Designing a minibinder against a MerR family transcriptional regulator

How do you cover a helical surface where aromatic rings and methionines lie beside charged and polar groups? A binder has to bury the greasy parts without stranding the polar ones. That is the problem posed by our target, a MerR family transcriptional regulator.

Here is the target: MLTVTQMAKHHNISRTTILYYERAGLLLPAYRSDNGYRWYGDKESKRLEVIMAYRSFGIPITDIMPLLDHQDDMTQESILRNQFNALENEIQRLRQQQNAIVMLLKQPTLLEQNMVTKARWVEIMKAAGLNEQDMQNWHKQFEKMEPDAHQEFLESLSIDAEEISEIRAWSKA

And here is the starting four-helix binder: SAIEALRRYMDLILRAFYFGEADADEYAEAIKEAKRLVGEDPELKEMFAKQIALATYVLFLGGKEETVEEVYDEFEELARRR

This is the structural model for those sequences.
């Protein structure tokens, strides 16, 4: 019997992924002990291996449950054909994105509006009502969490090195 | 509830990190609802700030699984106590 951490290590995936699969109904522990810890046996390990195989094909999580529960040839063929067609459509969308980038490089005044850009991210936070204290708390947590990433993010905002150093100094306080 | 709002926000971060799915409108709604519901509760405000920092890290710098797991574990512990 394996804990969630041992399961994750054994299958070389994150604990968070295993717990997400549980929330999605794809993988349940064999039982939970009195202290609430999850325990997984060989049956659960084999089921996870099947889930991981289908994920490696790019099959959406919502399609995996039917594959696990209905393992006849016709159901499996239908889901796999649908995934193949989805991949063809995605390739076409990616090619369209490449073409848009080529057009932008020729006419660089075009802007992207639907992505989570840094400017859009700042707008989202301001529109949500985050005040100066909320922004300070954000920087403090970012500095504590990932100091090198915090530096890299601040550099991406086109602010000078002295201002970055000042922000990081009070984020550490 | 505030915990439910923070859970939705955490789930958006997980979708972004593990599945490459990020939608600006979903983040806007989740952040707005979380800000409203955490109010002035110091512990909930701290978790909210951690989630904003984690989302920033994931969305613009790729994130790191170890860091995502640490914040996820902290949130689940908070949710269990509340």
């Amino acid at each position: 019997m394996l804990t969630v951490t041992q399961m994750a290590k054994h299958h070389n995936i994150s604990r968070t992924t295993i717990l997400y699969y549980e929330r999605a109904g794809l993988l349940l522990p064999a039982y939970r002990s009195d202290n609430g810890y999850r325990w997984y046996g060989d049956k659960e390990s084999k089921r996870l291996e099947v889930i991981m195989a289908y994920r490696s094909f790019g099959i959406p999580i919502t399609d995996i449950m039917p594959l696990l529960d209905h393992q006849d040839d016709m159901t499996q063929e239908s889901i796999l054909r649908n995934q193949f067609n989805a991949l063809e459509n995605e390739i076409q969308r990616l090619r369209q994105q490449q073409n848009a980038i080529v057009m932008l490089l020729k006419q660089p005044t075009l802007l992207e509006q639907n992505m989570v850009t840094k400017a859009r991210w700042v707008e989202i936070m301001k529109a949500a009502g985050l005040n100066e204290q909320d922004m300070q708390n954000w920087h403090k947590q970012f500095e504590k969490m990932e100091p090198d990433a915090h530096q890299e993010f601040l550099e991406s905002l086109s602010i000078d090195a002295e201002e970055i150093s000042e922000i990081r100094a009070w984020s550490k306080a | 509830s505030a915990i439910e709002a923070l859970r939705r926000y955490m789930d958006l971060i997980l979708r972004a990190f593990y599945f490459g799915e990020a939608d600006a409108d979903e983040y806007a709604e989740a952040i707005k609802e979380a800000k409203r519901l955490v109010g002035e509760d110091p512990e909930l405000k701290e978790m909210f700030a951690k989630q904003i920092a984690l989302a920033t890290y994931v969305l613009f710098l790729g994130g790191k699984e170890e860091t995502v797991e640490e914040v996820y574990d902290e949130f689940e512990e908070l949710a269990r106590r509340r």

Every structure and outcome here is a computed prediction, with no laboratory measurement behind it. Each mutant is compared with the parent sequence, the best design so far. Mutated residues always belong to the binder, and the partners they touch belong to the target.

We begin with Asp11 to Trp, Glu46 to Phe, Ala49 to Leu and Thr67 to Tyr. Asp11 forms a salt bridge with Arg23, Glu46 grazes Lys144, Ala49 rests on Asn137 and Gln141, and Thr67 hydrogen-bonds to Glu146. The predicted effect on binding is strongly detrimental. No reliable pose emerges, perhaps because two polar links give way to bulky rings.

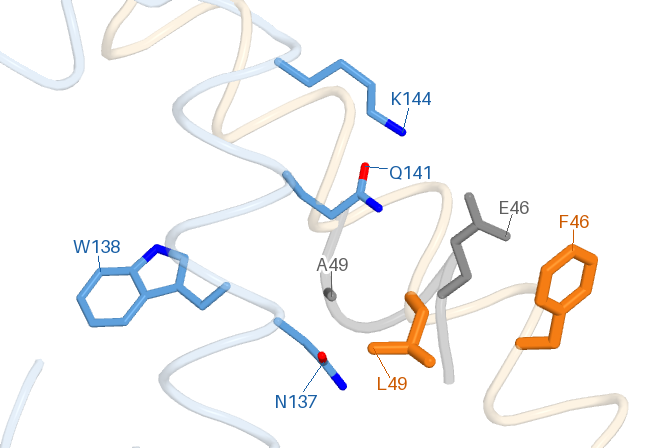
Ala49 to Leu and Glu46 to Phe are overlaid on the parent pose near target Asn137, Gln141 and Lys144, with old side chains gray, new ones orange and target residues blue. In every panel, a dashed line is a polar contact in that particular model; only those that persist from model to model count as bonds in the text.

Next come Tyr57 to Glu, Leu59 to Val and Glu65 to Arg. Tyr57 touches Phe142, Glu146 and Ala149, Leu59 meets Trp121, and Glu65 hydrogen-bonds to Ser14. These mutations likely make a looser binder in the model. Val59 and Arg65 lose their partners, and Glu57 sits near the target's Glu146, which probably repels it.

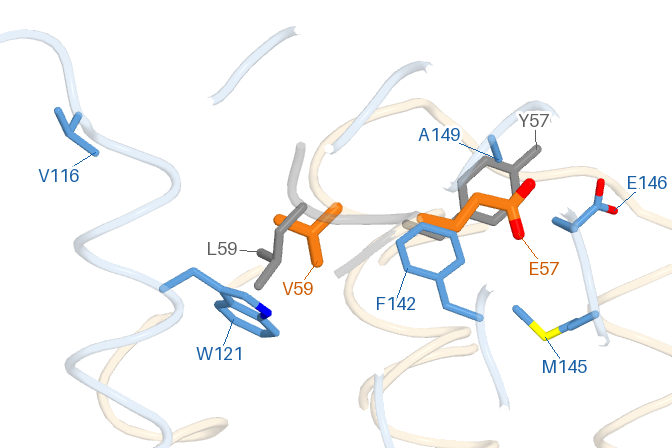
Tyr57 to Glu and Leu59 to Val, with target Trp121, Phe142 and Glu146.

Now take Tyr27 to Glu, Ile31 to Ser, Ala53 to Leu and Phe60 to Trp. Tyr27, Ile31 and Phe60 all touch Trp121, while Ala53 nestles against Gln141, Phe142 and Met145. Following these mutations, the target is expected to be bound far worse. The binder's placement becomes uncertain, plausibly because helix 2 loses hydrophobic surface while helix 3 gains bulk.

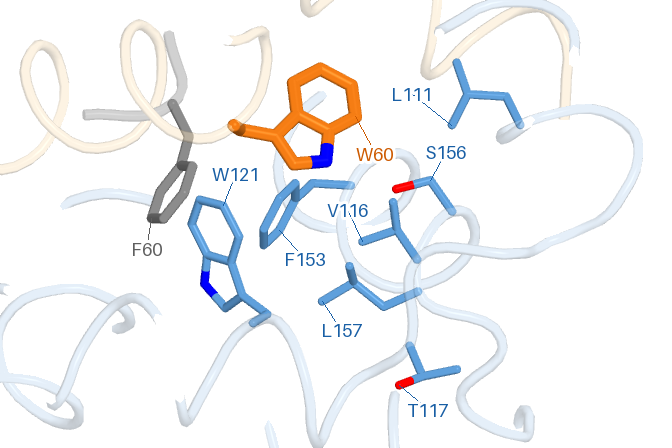
Phe60 to Trp, with target Thr117, Trp121 and Phe153.

Consider Glu46 to Asn, Ile52 to Trp and Glu65 to His. Ile52, on helix 3, lies against Trp138, Glu46 is peripheral, and Glu65 bonds to Ser14. The model reports severely impaired binding. It finds no convincing complex, and an indole may simply be too large for position 52.

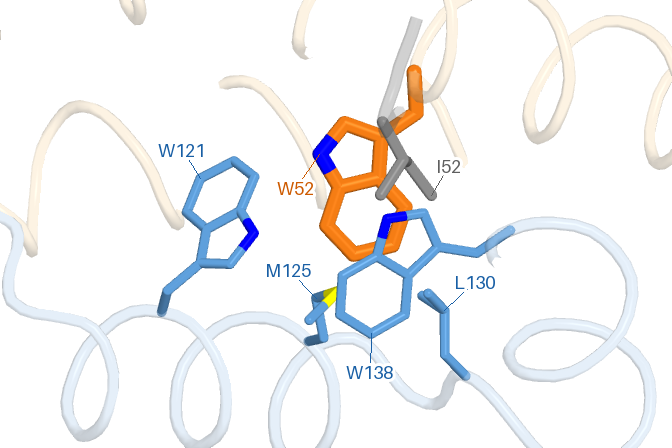
Ile52 to Trp, overlaid on the parent pose near target Trp121, Met125 and Trp138.

Then we have Asp23 to Asn, Ala53 to Glu and Leu59 to Pro. Asp23 brushes Val116 from a loop, Ala53 faces Phe142, and Leu59 touches Trp121. We try these, and binding drops sharply, per the model. With no trustworthy pose, we can only suspect a buried charge and a proline disrupting helix 3.

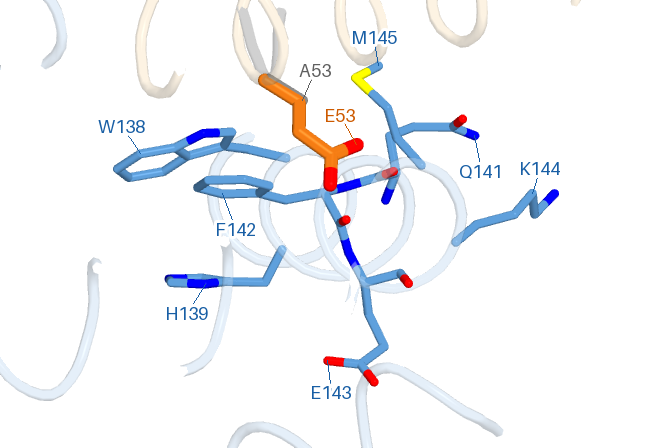
Ala53 to Glu, overlaid on the parent pose near target Gln141, Phe142 and Met145.

Another mutant combines Arg7 to Val, Leu14 to Pro, Lys45 to Arg and Ala49 to Ser. Arg7 sits near the like-charged Arg23, Leu14 touches Thr16, Lys45 grazes Asp134, and Ala49 meets Asn137. The computed effect is highly detrimental. No clear pose remains, and proline in helix 1 could outweigh any relief from charge repulsion.

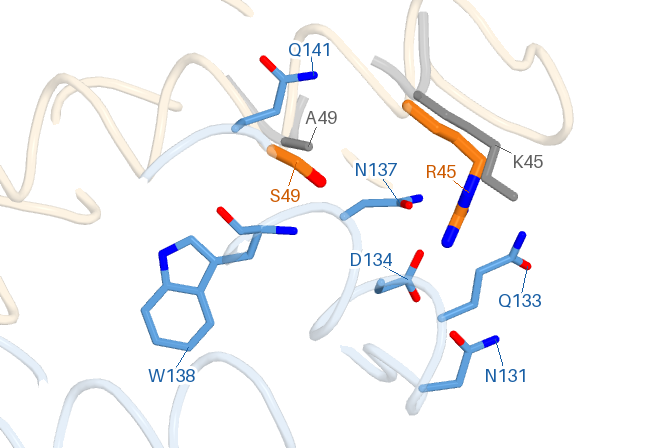
Ala49 to Ser and Lys45 to Arg, overlaid on the parent pose near target Asp134, Asn137 and Gln141.

What about Thr56 to Tyr, Tyr57 to Lys and Tyr72 to Met? Thr56 hydrogen-bonds to Trp121 and Trp138, Tyr57 leans on Phe142, and Tyr72 touches Thr16. The prediction is a far looser binder. Its position is unresolved, but tyrosine probably cannot put its hydroxyl where the compact threonine does.

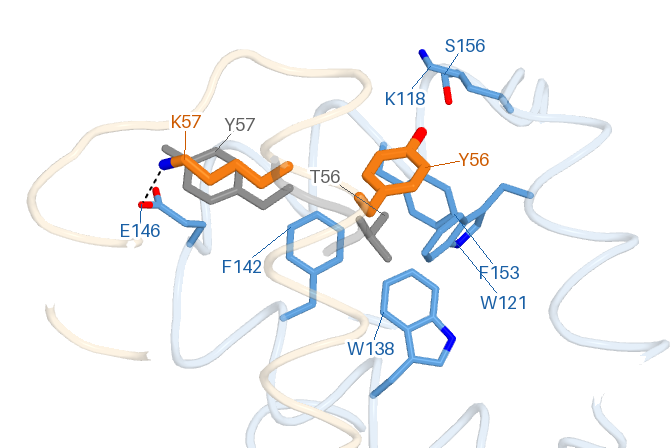
Thr56 to Tyr and Tyr57 to Lys, with target Trp121, Trp138 and Glu146.

We turn to Ile52 to Pro, Thr67 to Arg and Tyr72 to Ser. Ile52 meets Trp138, Thr67 engages Met145 and Glu146, and Tyr72 rests on Thr16. After these mutations, the target is predicted to be bound much worse. No dependable complex forms, possibly because proline breaks the backbone hydrogen bonding of helix 3.

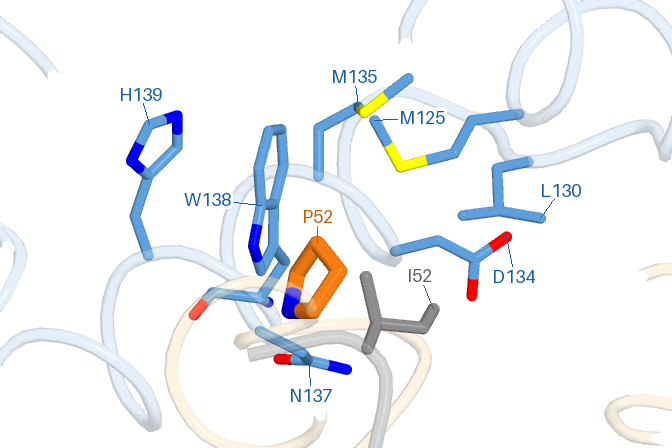
Ile52 to Pro, overlaid on the parent pose near target Met125, Leu130 and Trp138.

Next are Tyr9 to Phe, Asp11 to Ser, Ala53 to Met and Asp73 to Pro. Tyr9 skims Trp121, Ala53 faces Phe142, and the aspartates pair with Arg23 and Arg15, respectively. The model returns greatly impaired binding. The pose is uncertain, and lost salt bridges, crowding at position 53 and proline in helix 4 are all candidate causes.

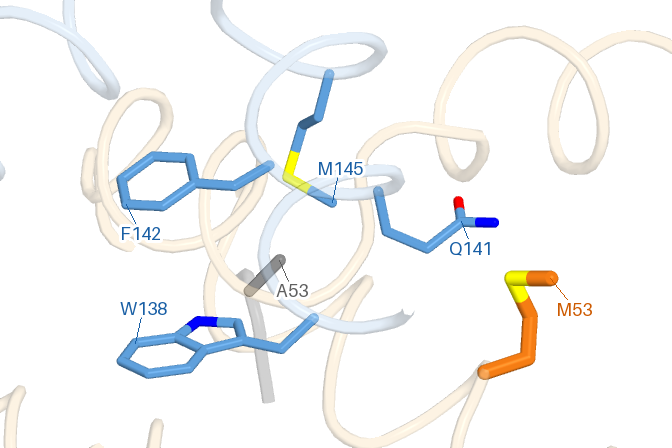
Ala53 to Met, overlaid on the parent pose near target Gln141, Phe142 and Met145.

Now consider Tyr9 to Trp, Asp11 to Trp, Lys45 to His and Phe60 to Leu. Tyr9 and Lys45 make glancing contacts, Asp11 pairs with Arg23, and Phe60 spans Val116, Thr117, Lys118, Trp121 and Phe153. When these are tried, modelled binding drops. Trp9 now rests on Trp121, but the salt bridge disappears and Leu60 misses Val116, losses that seem to outweigh the gain.

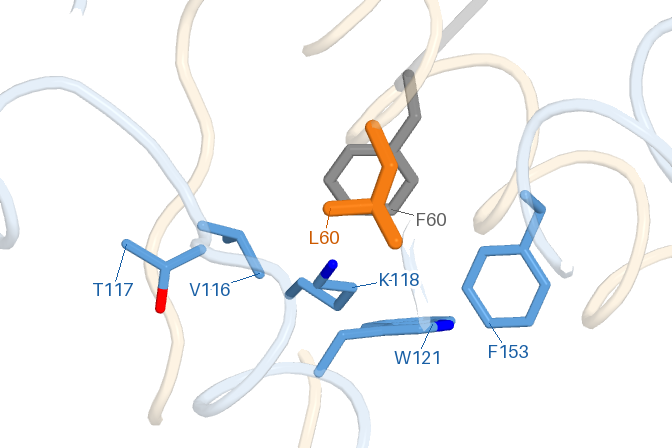
Phe60 to Leu, with target Val116, Trp121 and Phe153.

Take Glu26 to Ala, Ile52 to Leu and Tyr57 to Phe. Glu26 has no regular partner, Ile52 touches Trp138, and Tyr57 covers Phe142, Glu146 and Ala149. The predicted effect is favorable, and this mutant becomes the parent sequence. Leu52 reaches Trp121 and Met125 as well as Trp138, while Phe57 lets go of Phe142. Leucine's different branching may fill this hydrophobic patch better, though the three mutations cannot be separated.

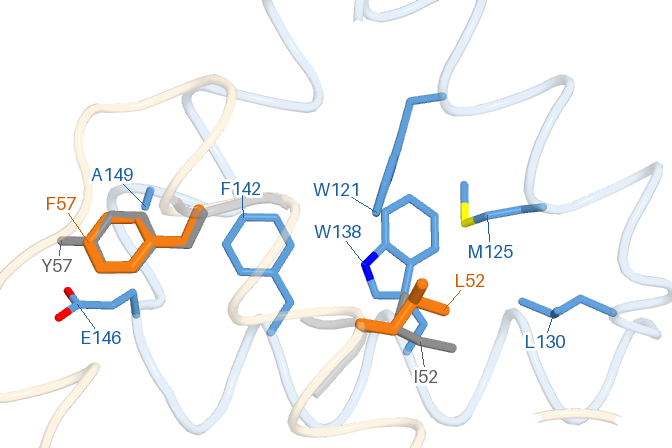
Ile52 to Leu and Tyr57 to Phe, with target Trp121, Met125, Trp138 and Glu146.

From there we make Tyr9 to Arg, Ala24 to Ile and Phe57 to Tyr. Tyr9 grazes Trp121, Ala24 touches Arg120, and Phe57 meets Glu146 and Ala149. By prediction, these likely make a much looser binder. No credible pose appears. The starting design accommodates Tyr57, so suspicion falls more on the other two mutations.

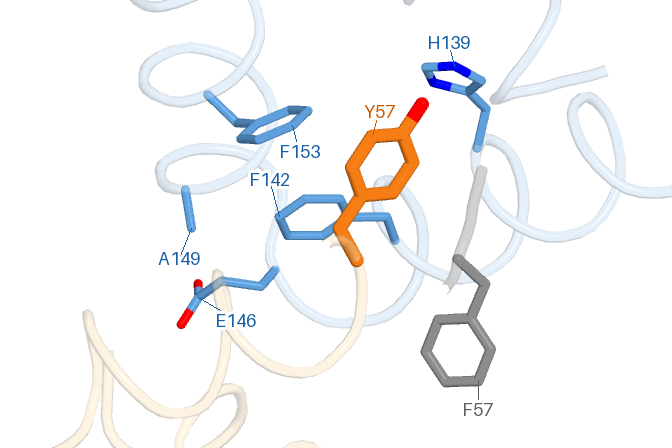
Phe57 to Tyr, with target Phe142, Glu146 and Ala149.

Then come Ala24 to Tyr, Lys32 to Asn and Leu52 to Phe. Ala24 meets Arg120, Lys32 lies on Ala128, and Leu52 sits among Trp121, Met125 and Trp138. Following this set, the target is expected to be bound far worse. The binder cannot be placed reliably; like tryptophan earlier, phenylalanine may overfill position 52.

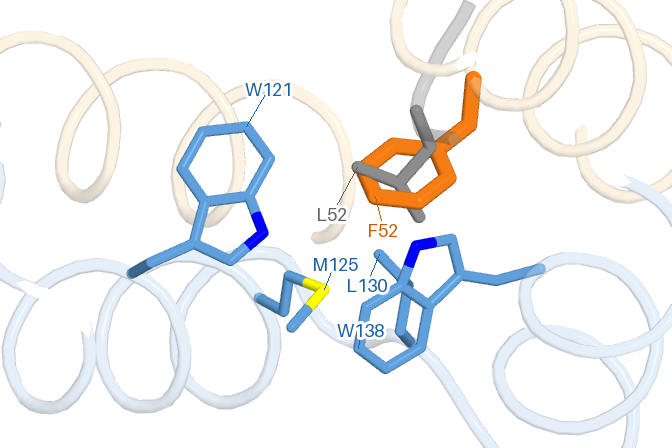
Leu52 to Phe, overlaid on the parent pose near target Trp121, Met125 and Trp138.

What about Phe19 to Asp, Ala24 to Leu, Ile31 to Leu and Leu61 to Phe? Phe19 has no lasting contact in this parent sequence, and Ala24 touches Arg120. Ile31 meets Trp121, Ile124 and Ala128, and Leu61 covers Ala149, Glu152 and Phe153. The model reports improved binding, and all four mutations carry forward. Leu24 now lies on Trp121, Leu31 trades that ring for Met125 and Leu130, and Phe61 keeps the same partners. Helix 2 may be covering the hydrophobic surface more fully.

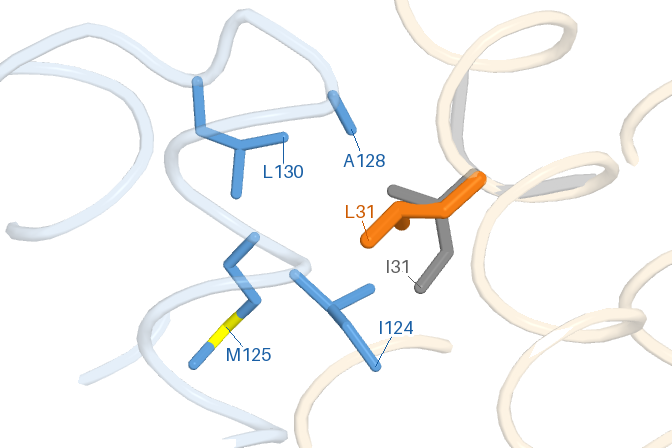
Ile31 to Leu, with the old binder overlaid on the new pose near target Ile124, Met125, Ala128 and Leu130.

We move to Ala49 to Arg, Thr56 to Phe and Phe61 to Ala. Ala49 touches Asn137, Thr56 bonds to Trp121 and Trp138, and Phe61 covers the patch around Phe153. Once these are tried, computed binding falls steeply. There is no firm pose, but phenylalanine cannot replace threonine's hydrogen bonds, and Ala61 probably leaves a gap.

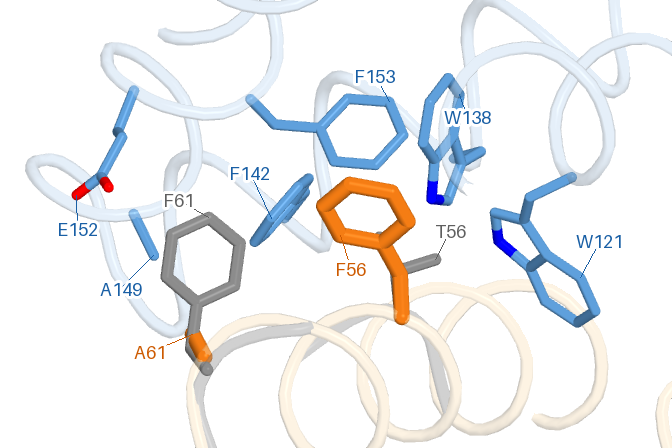
Thr56 to Phe and Phe61 to Ala, overlaid on the parent pose near target Trp121, Trp138 and Phe153.

Consider Tyr9 to Phe, Leu37 to Glu and Glu70 to Arg. Tyr9 only brushes Trp121, and the others have no consistent partner. The modelled effect is favorable, giving us a new parent sequence. None of the new side chains holds a target contact, while the binder's Leu31 gains Trp121 and loses Ile124 and Ala128. The contacts do not explain this improvement.

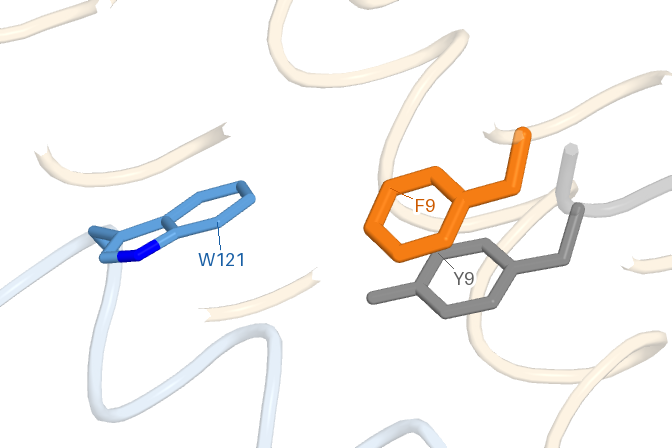
Tyr9 to Phe, with target Trp121.

Now take Leu31 to Lys, Ala55 to Met and Phe60 to Tyr. All three old residues touch Trp121, with Leu31 also on Met125 and Phe60 on Thr117, Lys118 and Phe153. These are predicted to make a far looser binder. No settled pose emerges, perhaps because charge and extra bulk disturb the packing around that tryptophan.

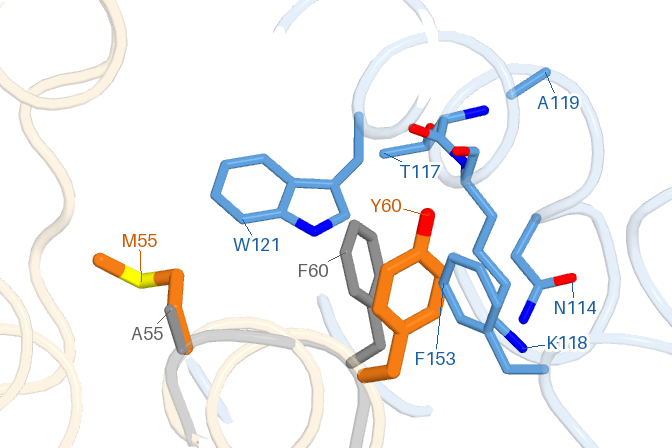
Phe60 to Tyr and Ala55 to Met, overlaid on the parent pose near target Lys118, Trp121 and Phe153.

The best design is therefore the mutant that adds Phe9, Glu37 and Arg70 to the inherited Asp19, Leu24, Ala26, Leu31, Leu52, Phe57 and Phe61. Its interface is modelled with confidence, and it is predicted to bind far better than the start.

Here is its sequence: SAIEALRRFMDLILRAFYDGEADLDAYAEALKEAKREVGEDPELKEMFAKQLALATFVLFFGGKEETVERVYDEFEELARRR

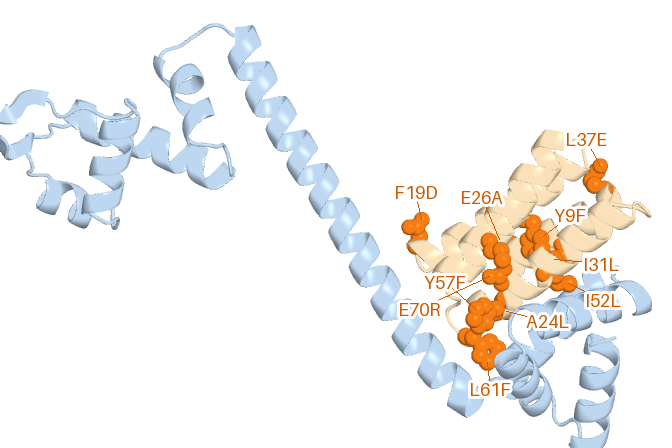
The final complex, with the target pale blue, the binder pale orange and side chains that differ from the start as orange spheres.

So what does this target want? The predictions favor a closely fitted hydrophobic face on the binder's helix 3. At its center, Thr56 offers a small hydroxyl-bearing side chain to the target's Trp121 and Trp138. Around it, the favored binder has leucine at 52 and 59, small alanines at 49, 53 and 55, and phenylalanine at 57, 60 and 61. Helix 2 adds Leu24, Tyr27 and Leu31 against the target's Trp121. At the rim, binder Lys35 pairs with target Asp134, and binder Lys64 and Thr67 engage target Glu146.

Because the mutations come in groups, the warnings are inferences. The predictions disfavor prolines within helices, aromatic rings at binder positions 52 and 56, larger side chains at 53, polar residues at 31 and charges at 57. What they favor at this interface is a refined hydrophobic fit that leaves the central hydrogen bonds in place.